Mutating a minibinder against a Bacillota DEAD/DEAH box helicase

The starting design was an 85-residue minibinder that lay against a DEAD/DEAH box helicase family protein from Bacillota. Every structure and binding outcome described here was computed, not measured in an experiment.

Target sequence: MSKSVIQGNIAASATARGNRVLFIVHRKELCQQITNTFAACGVDFSLCTVGMVQTVCRRLAKTPEPKLILVDEAHHILSQSYLSILQHFPGAVVLGFTATPQRMNEGGLGA

Starting design: MLNVDLRSPEPTPESFEVAVRAVDRLLDLDPNALIWYDDDPERGSVLRVQTPPERAEAVRELLKEAIRSAPDPEAFRVTVSPPPQ

Predicted starting complex, target first:
Amino acid sequence: MSKSVIQGNIAASATARGNRVLFIVHRKELCQQITNTFAACGVDFSLCTVGMVQTVCRRLAKTPEPKLILVDEAHHILSQSYLSILQHFPGAVVLGFTATPQRMNEGGLGA
Amino acid sequence: MLNVDLRSPEPTPESFEVAVRAVDRLLDLDPNALIWYDDDPERGSVLRVQTPPERAEAVRELLKEAIRSAPDPEAFRVTVSPPPQ
Repeated sequence: MSKSVIQGNIAASATARGNRVLFIVHRKELCQQITNTFAACGVDFSLCTVGMVQTVCRRLAKTPEPKLILVDEAHHILSQSYLSILQHFPGAVVLGFTATPQRMNEGGLGA
Repeated sequence: MLNVDLRSPEPTPESFEVAVRAVDRLLDLDPNALIWYDDDPERGSVLRVQTPPERAEAVRELLKEAIRSAPDPEAFRVTVSPPPQ
């Protein structure tokens, strides 16, 4: 199953319940594909932002406060760009997608 | 911090829907939760919630609730463990 479809269904359910979603990608060329998949999953884009990490970092004050932050490749969560976004939104639940969940326990982003 | 894991034997539409329900419920419980999701055709799927020990039982119960409405809830397993180092 494609990870973008899984991500899209999680985002769709969250937005249907009124929860704002921020999806962070590392590669700009994937933004349109992710947006198309999310639309097919029924995401309410009035409550969902799909943004490249560098753009979101530069525009934190203009980024609506999310309840859920989705990180496409979870190994990026410990990078400085991702950490600055997560620290700016400390009330958000962070969901990363990875094949190796143990490595994502080390940084303590939830600490 | 403790890991509360929801595991299923394979990434099926059923295990996927359970994971979606679990995330929805977690959004109401712990705004600082750090969650990982992975699905693997050979190893099944894991939704891992990293949470403070005082919340681990509440998270475990939420994950069990997400399982209970599944057609085969016994295919899923919820475990609590310390994070590996």

The binder's second strand ran alongside the target's, with binder Ile35 and Tyr37 making backbone hydrogen bonds to target Val94, Gly96 and Thr98. The binder's first helix covered target Ile6, Ile10 and Leu68, and the loop following it passed target Gly91. Each step mutated the best design so far and was compared with it. Mutated residues always belong to the binder, and the residues they touch belong to the target.

Step 1 combined Leu27Tyr and Pro83Thr. Leu27, in the first helix, had rested against target Asn19, Leu68 and Val93 and made a backbone hydrogen bond with Lys67, while loop residue Pro83 only grazed Asn105. The pair was predicted to be very harmful and was dropped. No reliable binding arrangement emerged. Tyrosine may have been too large for the space at 27, though the two mutations were not separated.

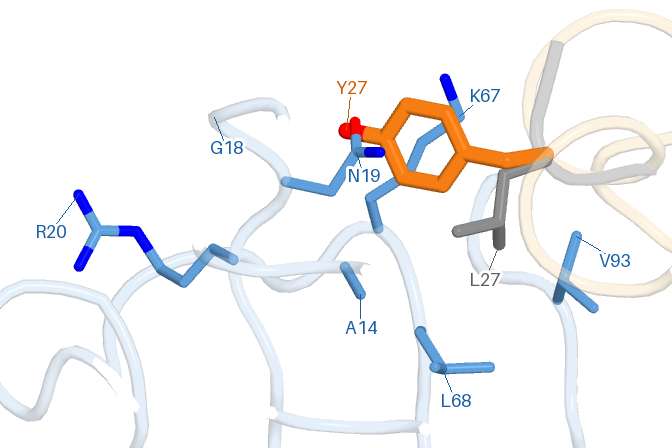
Leu27Tyr laid onto the earlier design's pose near target Asn19, Lys67, Leu68 and Val93, with the old side chain gray, the new one orange and target residues blue. Each close-up shows one of several predicted models, with close polar atoms joined by dashes; the text goes by what most predictions agree on, which may be fewer bonds.

Step 2 introduced Leu34Tyr and Gln50Tyr. Leu34, on the second strand, had touched target Val94 and Leu109, and Gln50, on the third, had brushed Met104 and Asn105. The change was predicted to be harmless but, lacking a gain, was not kept. Tyr34 held the same partners and Tyr50 leaned on Asn105, suggesting room for rings here but little reward.

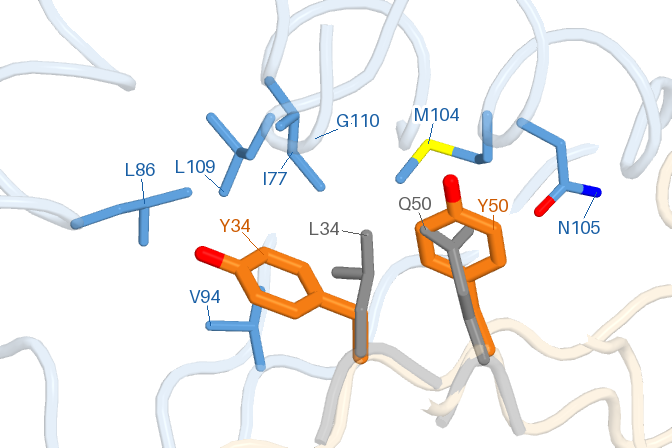
Leu34Tyr and Gln50Tyr near target Val94, Met104, Asn105 and Leu109.

Step 3 made Ile35Leu and Trp36Phe on the second strand. Ile35 had lain against target Val93 and Leu95, and Trp36 against Ala74, Gly96 and Met104. Predicted to be helpful, this variant became the best design so far. Leu35 preserved the packing and backbone bonds, Phe36 gave up only Gly96, and binder Asp30 gained a salt bridge to target Lys67. The reshaped hydrophobic side chains may have seated the strand better, though neither can be credited alone.

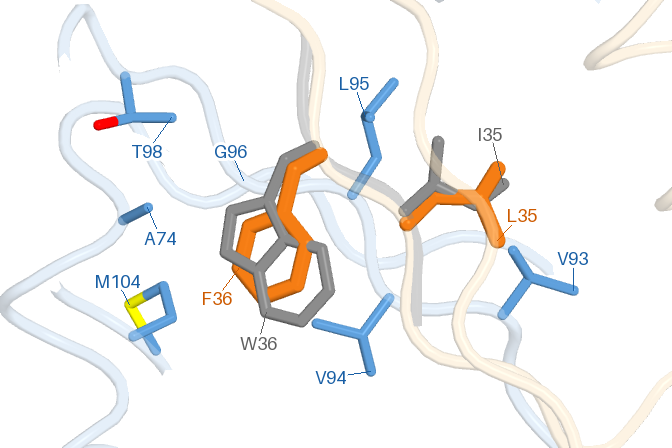
Trp36Phe and Ile35Leu beside target Ala74, Val93, Leu95 and Met104.

Step 4 paired Leu29Asn with Asn32Gly. Leu29, in the first helix, had no lasting target contact, and loop residue Asn32 just reached Pro90. These mutations were predicted to be helpful and were carried forward. Asn29 stayed off the target, but Gly32 formed a backbone hydrogen bond with Gly91. Binder Val23 and Ala33 gained contacts with target Ile10 and Val93, respectively, while the Asp30 salt bridge and binder Pro31's contact with Val93 disappeared. Glycine allows backbone angles that other residues disfavor, which plausibly let the loop fit more closely.

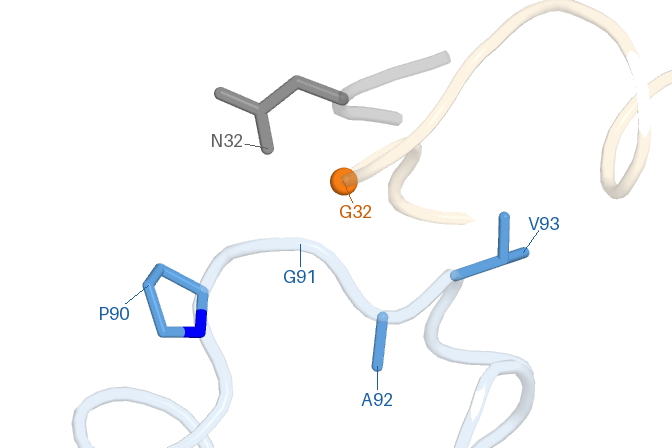
Asn32Gly next to target Pro90, Gly91, Ala92 and Val93.

Step 5 tried Phe16Ala and Leu27Val in the first helix. By then Phe16 touched target Ile6, and Leu27 touched Lys67, Leu68 and Val93. The combination was predicted to be helpful and became the new best design so far. Ala16 met Met1, and Val27 added Asn19 to leucine's partners. Binder Asp28 gained a hydrogen bond to target Asn19, and binder Pro31 settled against target Gly91. Smaller side chains may have let the helix nestle in, consistent with the result for tyrosine at 27.

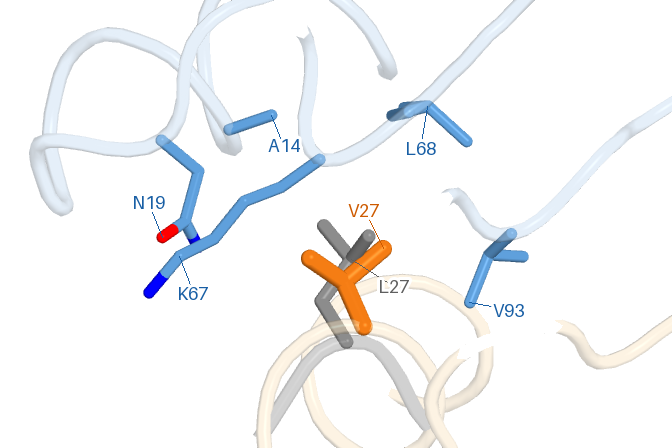
Leu27Val among target Asn19, Lys67, Leu68 and Val93.

Step 6 made Pro13Glu in the first helix and Pro71Arg in a loop. Neither proline had a consistent target contact. The prediction was that the pair was harmless, and it was set aside. Glu13 only grazed Met1 and Arg71 touched nothing steadily, so the new charges apparently found no partners.

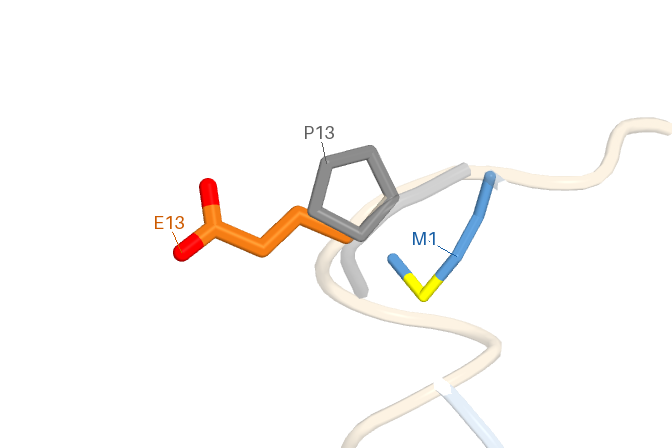
Pro13Glu near target Met1.

Step 7 combined Asp24Ala and Asp30Phe. In the first helix, Asp24 had hydrogen-bonded to target Ser13 and leaned on Arg17, while loop residue Asp30 skimmed Val93. This change was predicted to be harmless and was not adopted. Ala24 still touched Arg17, Phe30 only skimmed Val93, and binder Val23 gained target Leu95. The Ser13 bond seemed dispensable, perhaps because water can satisfy an exposed polar group equally well.

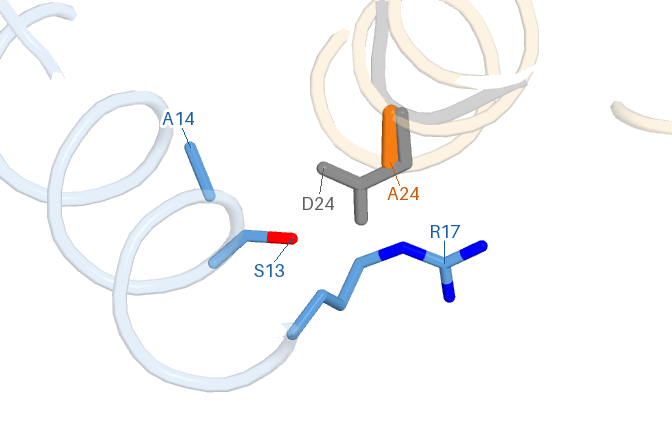
Asp24Ala beside target Ser13, Ala14 and Arg17.

Step 8 paired Pro13Glu with Glu65Asp, in the second helix. Neither original residue engaged the target. The variant, predicted to be harmless, was not retained. Both replacements also stayed clear, which probably explains the lack of effect.

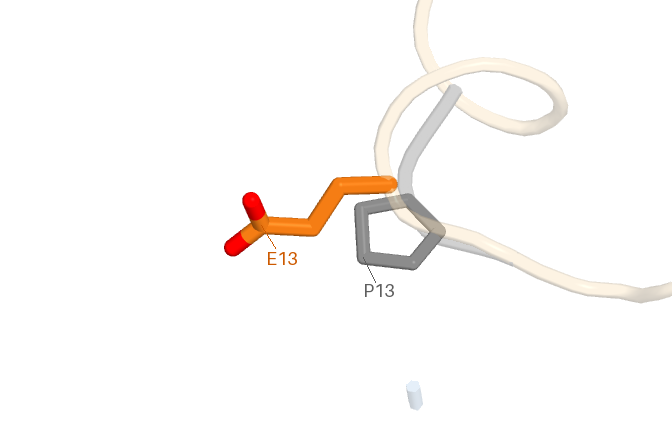
Pro13Glu, with no target residue close enough to be drawn.

Step 9 introduced Ala19Val and Leu63Phe, in the first and second helices, where neither old side chain had a steady target partner. The result was predicted to be harmless, and the best design so far stood. Val19 reached target Ile6 and binder Pro13 met target Met1, while Phe63 stayed away. This extra hydrophobic contact evidently added little.

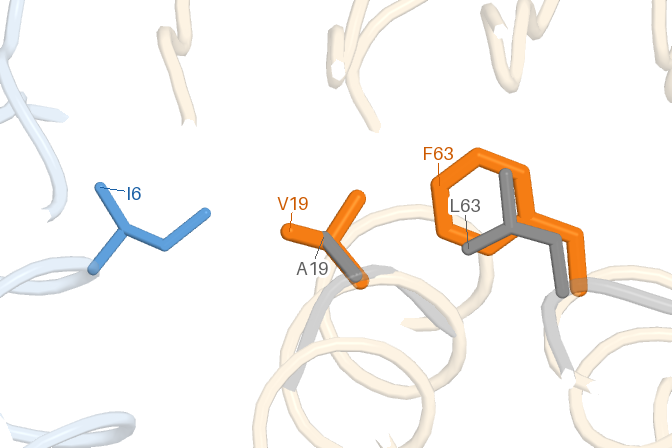
Ala19Val and Leu63Phe, with target Ile6.

Step 10 made Glu17Arg and Asp24Ala in the first helix. Glu17 had no regular contact, whereas Asp24 engaged target Ser13 and Arg17. These mutations were predicted to be harmless and were left behind. The new arginine found no partner, and Ala24 only brushed the aspartate's former neighbors. Binder Val23 gained target Leu95, and binder Pro31 lost target Gly91. Again, the aspartate looked optional.

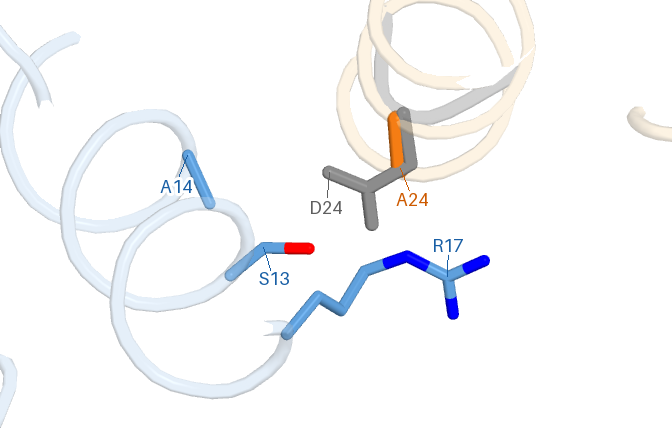
Asp24Ala facing target Ser13, Ala14 and Arg17.

Step 11 tried Val23Trp and Pro84Met. Val23, in the first helix, had sat against target Ile10 and Leu68, and Pro84, in the tail, had grazed Glu106. The pair was predicted to be strongly harmful and was discarded. Trp23 spread onto Val93 and Leu95 as well, and Met84 lay against Asn105 and Glu106. However, binder Leu35 lost target Val93, and binder Asp28 lost its bond to target Asn19. The large ring may have crowded its neighbors out of place, although Met84 could have contributed.

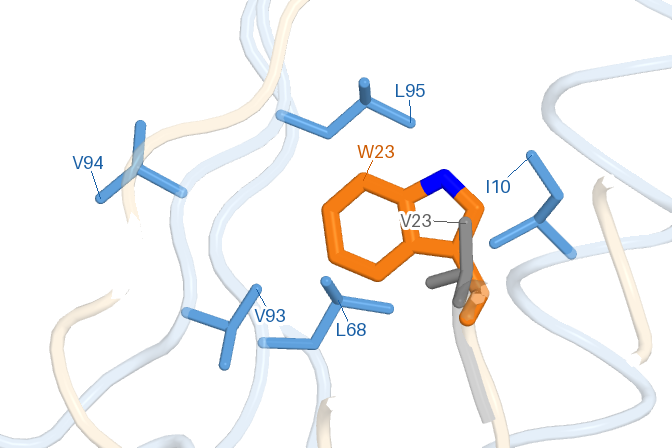
Val23Trp among target Ile10, Leu68, Val93 and Leu95.

Step 12 combined Ala16Trp with Arg43Tyr on the third strand. Ala16 had touched target Met1, and Arg43 had barely reached Gln102. The change was predicted to be harmless and was not taken up. Trp16 covered Met1 and Ile6, while Tyr43 brushed Gln102 and Asn105. Position 16 therefore seemed to tolerate bulk, hinting that the gain in step 5 owed more to Val27.

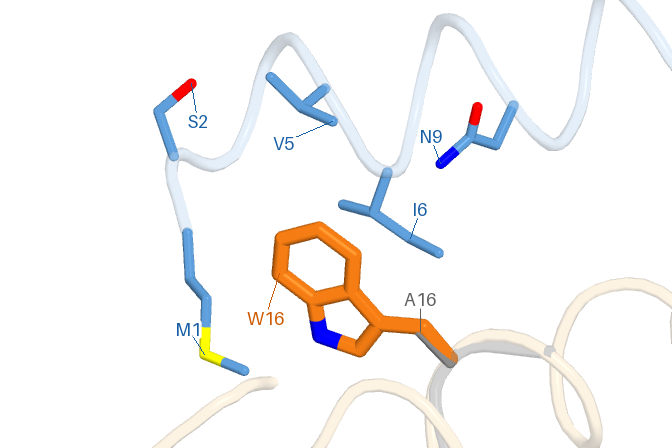
Ala16Trp near target Met1, Val5, Ile6 and Asn9.

Step 13 made Asp38Leu and Arg43His. Asp38, on the second strand, had rested on target Thr98 and Pro101, and Arg43 had grazed Gln102. Predicted to be harmless, this variant was also passed over. Leu38 kept only Thr98, His43 had no steady contact, and binder Pro31 lost target Gly91. Neither original charge appeared essential.

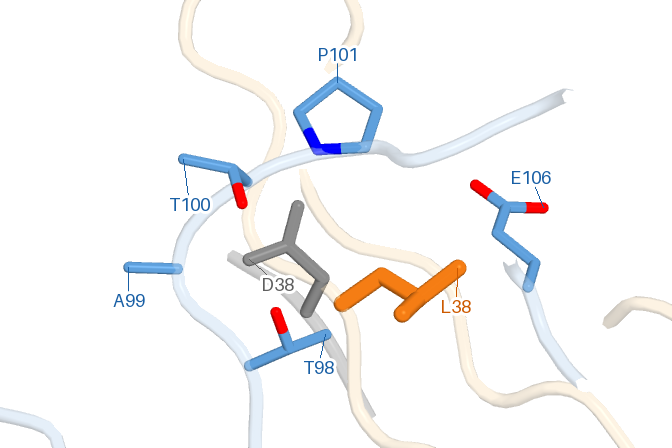
Asp38Leu beside target Thr98, Ala99 and Pro101.

Step 14 introduced Asp24Tyr and Leu35Glu. Asp24 had engaged target Ser13 and Arg17, while Leu35 had covered Val93 and Leu95 and made backbone bonds with Val94 and Gly96. The combination was predicted to be very harmful and was rejected. Tyr24 hydrogen-bonded to the backbone of Ser13 and Ala14 and touched Arg17, but Glu35 lost its strand pairing and only brushed Leu95 and Gly96. Binder Pro13 gained target Met1, while binder Val23 lost target Leu68, and binder Val27 and Asp28 lost target Asn19. A charge on this hydrophobic patch was the likelier cause, though the tyrosine may also have displaced the helix.

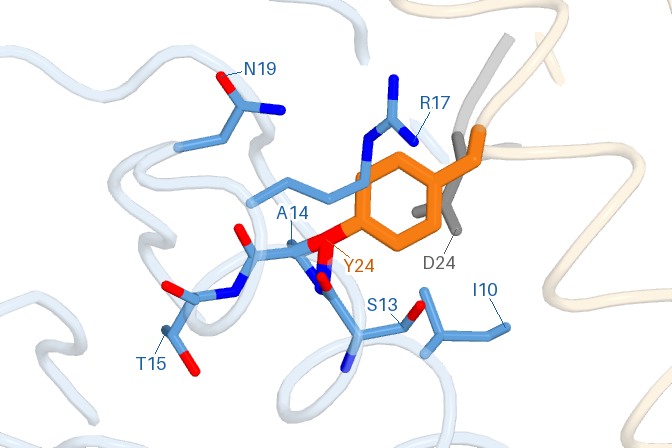
Asp24Tyr against target Ser13, Ala14 and Arg17.

Step 15 paired Pro31Val with Asp38Met. Pro31 had lain on target Gly91, and Asp38 on Thr98 and Pro101. The pair was predicted to be highly harmful and was dropped. Met38 added Ala99, and binder Asp30 regained its salt bridge to target Lys67, but Val31 only grazed Val93 and binder Gly32 lost its bond to target Gly91. Since leucine had been tolerated at 38, losing the proline that likely shaped the loop was the more plausible explanation.

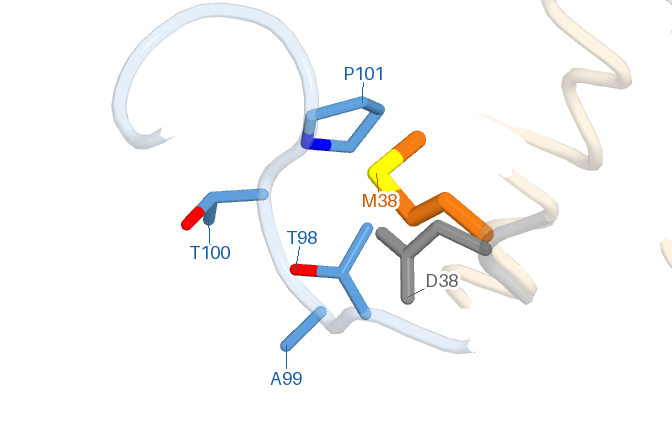
Asp38Met near target Thr98, Ala99 and Pro101.

Step 16 made Asp28Ser and Leu35His. Asp28, in the first helix, had formed a salt bridge with target Arg17 and a hydrogen bond with Asn19, and Leu35 had paired with the target strand over Val93 and Leu95. These mutations were predicted to be severely harmful and were not kept. Ser28 had no steady partner, and His35 made only glancing contacts. Binder Val23 gained target Leu95, but the backbone bonds from binder Gly32, position 35 and Tyr37 to target Gly91, Val94, Gly96 and Thr98 mostly vanished, as did binder Phe36's contact with target Ala74. As with glutamate, a polar side chain at 35 probably loosened the strand, and losing Asp28 may have added to the cost.

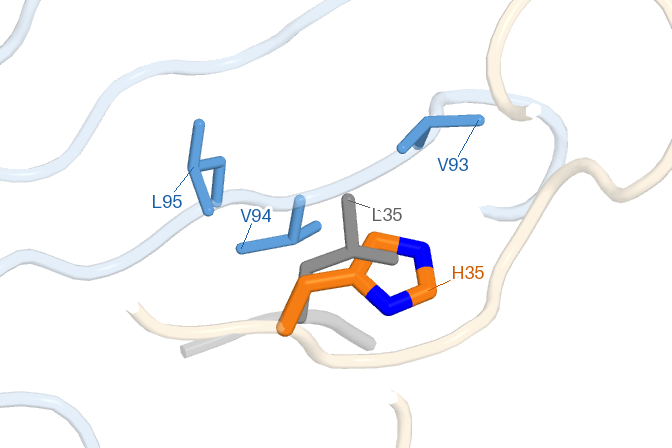
Leu35His beside target Val93, Val94 and Leu95.

Step 17 tried Val20Asn and Leu34Val. Val20, in the first helix, had touched target Asn9 and Ile10, and Leu34 had touched Val94. The change was predicted to be harmless and was not adopted. Asn20 kept Ile10 and hydrogen-bonded to the backbone of Asn9, Val34 only brushed Val94, and binder Val23 gained target Leu95. The new bond and contact may have offset the lost packing.

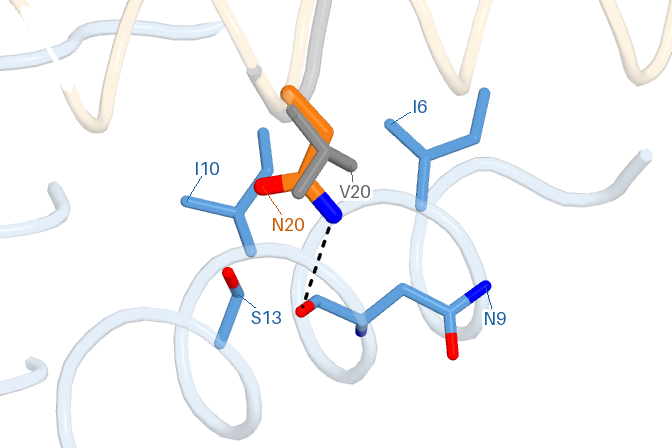
Val20Asn near target Ile6, Asn9, Ile10 and Ser13.

The best design overall came from step 5 and carried Phe16Ala, Leu27Val, Leu29Asn, Asn32Gly, Ile35Leu and Trp36Phe. It was predicted to bind far better than the starting design, with a confidently modelled interface.

Final design: MLNVDLRSPEPTPESAEVAVRAVDRLVDNDPGALLFYDDDPERGSVLRVQTPPERAEAVRELLKEAIRSAPDPEAFRVTVSPPPQ

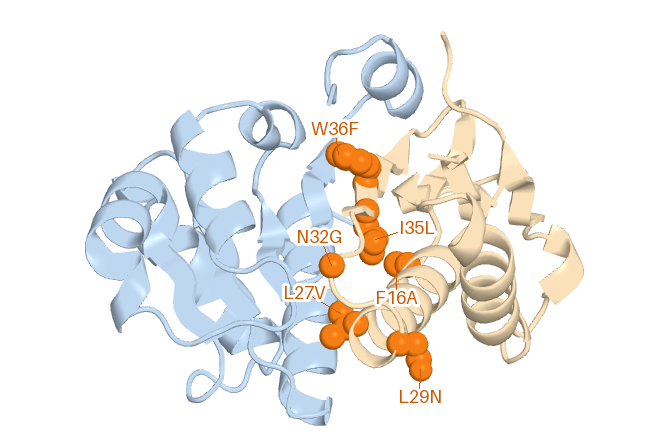
The whole final complex, with the target pale blue, the binder pale orange and side chains that differ from the start as orange spheres.

Bearing in mind that the mutations came in pairs, the predictions favored a binder strand paired with target Val94, Gly96 and Thr98. That strand carried an aliphatic side chain at 35 over target Val93 and Leu95, phenylalanine at 36 against Ala74 and Met104, and tyrosine at 37 against Ile6 and Phe97. They also favored compact hydrophobic residues at binder positions 23 and 27, facing target Ile10, Leu68 and Val93, and a Pro31–Gly32 loop beside target Gly91. Binder Asp28 offered a partner for target Arg17 and Asn19, while binder positions 16, 20, 24, 34 and 38 accepted some variety. The changes to avoid, on these predictions, were large rings at 23 or 27, polar or charged side chains at 35, and loss of the proline at 31.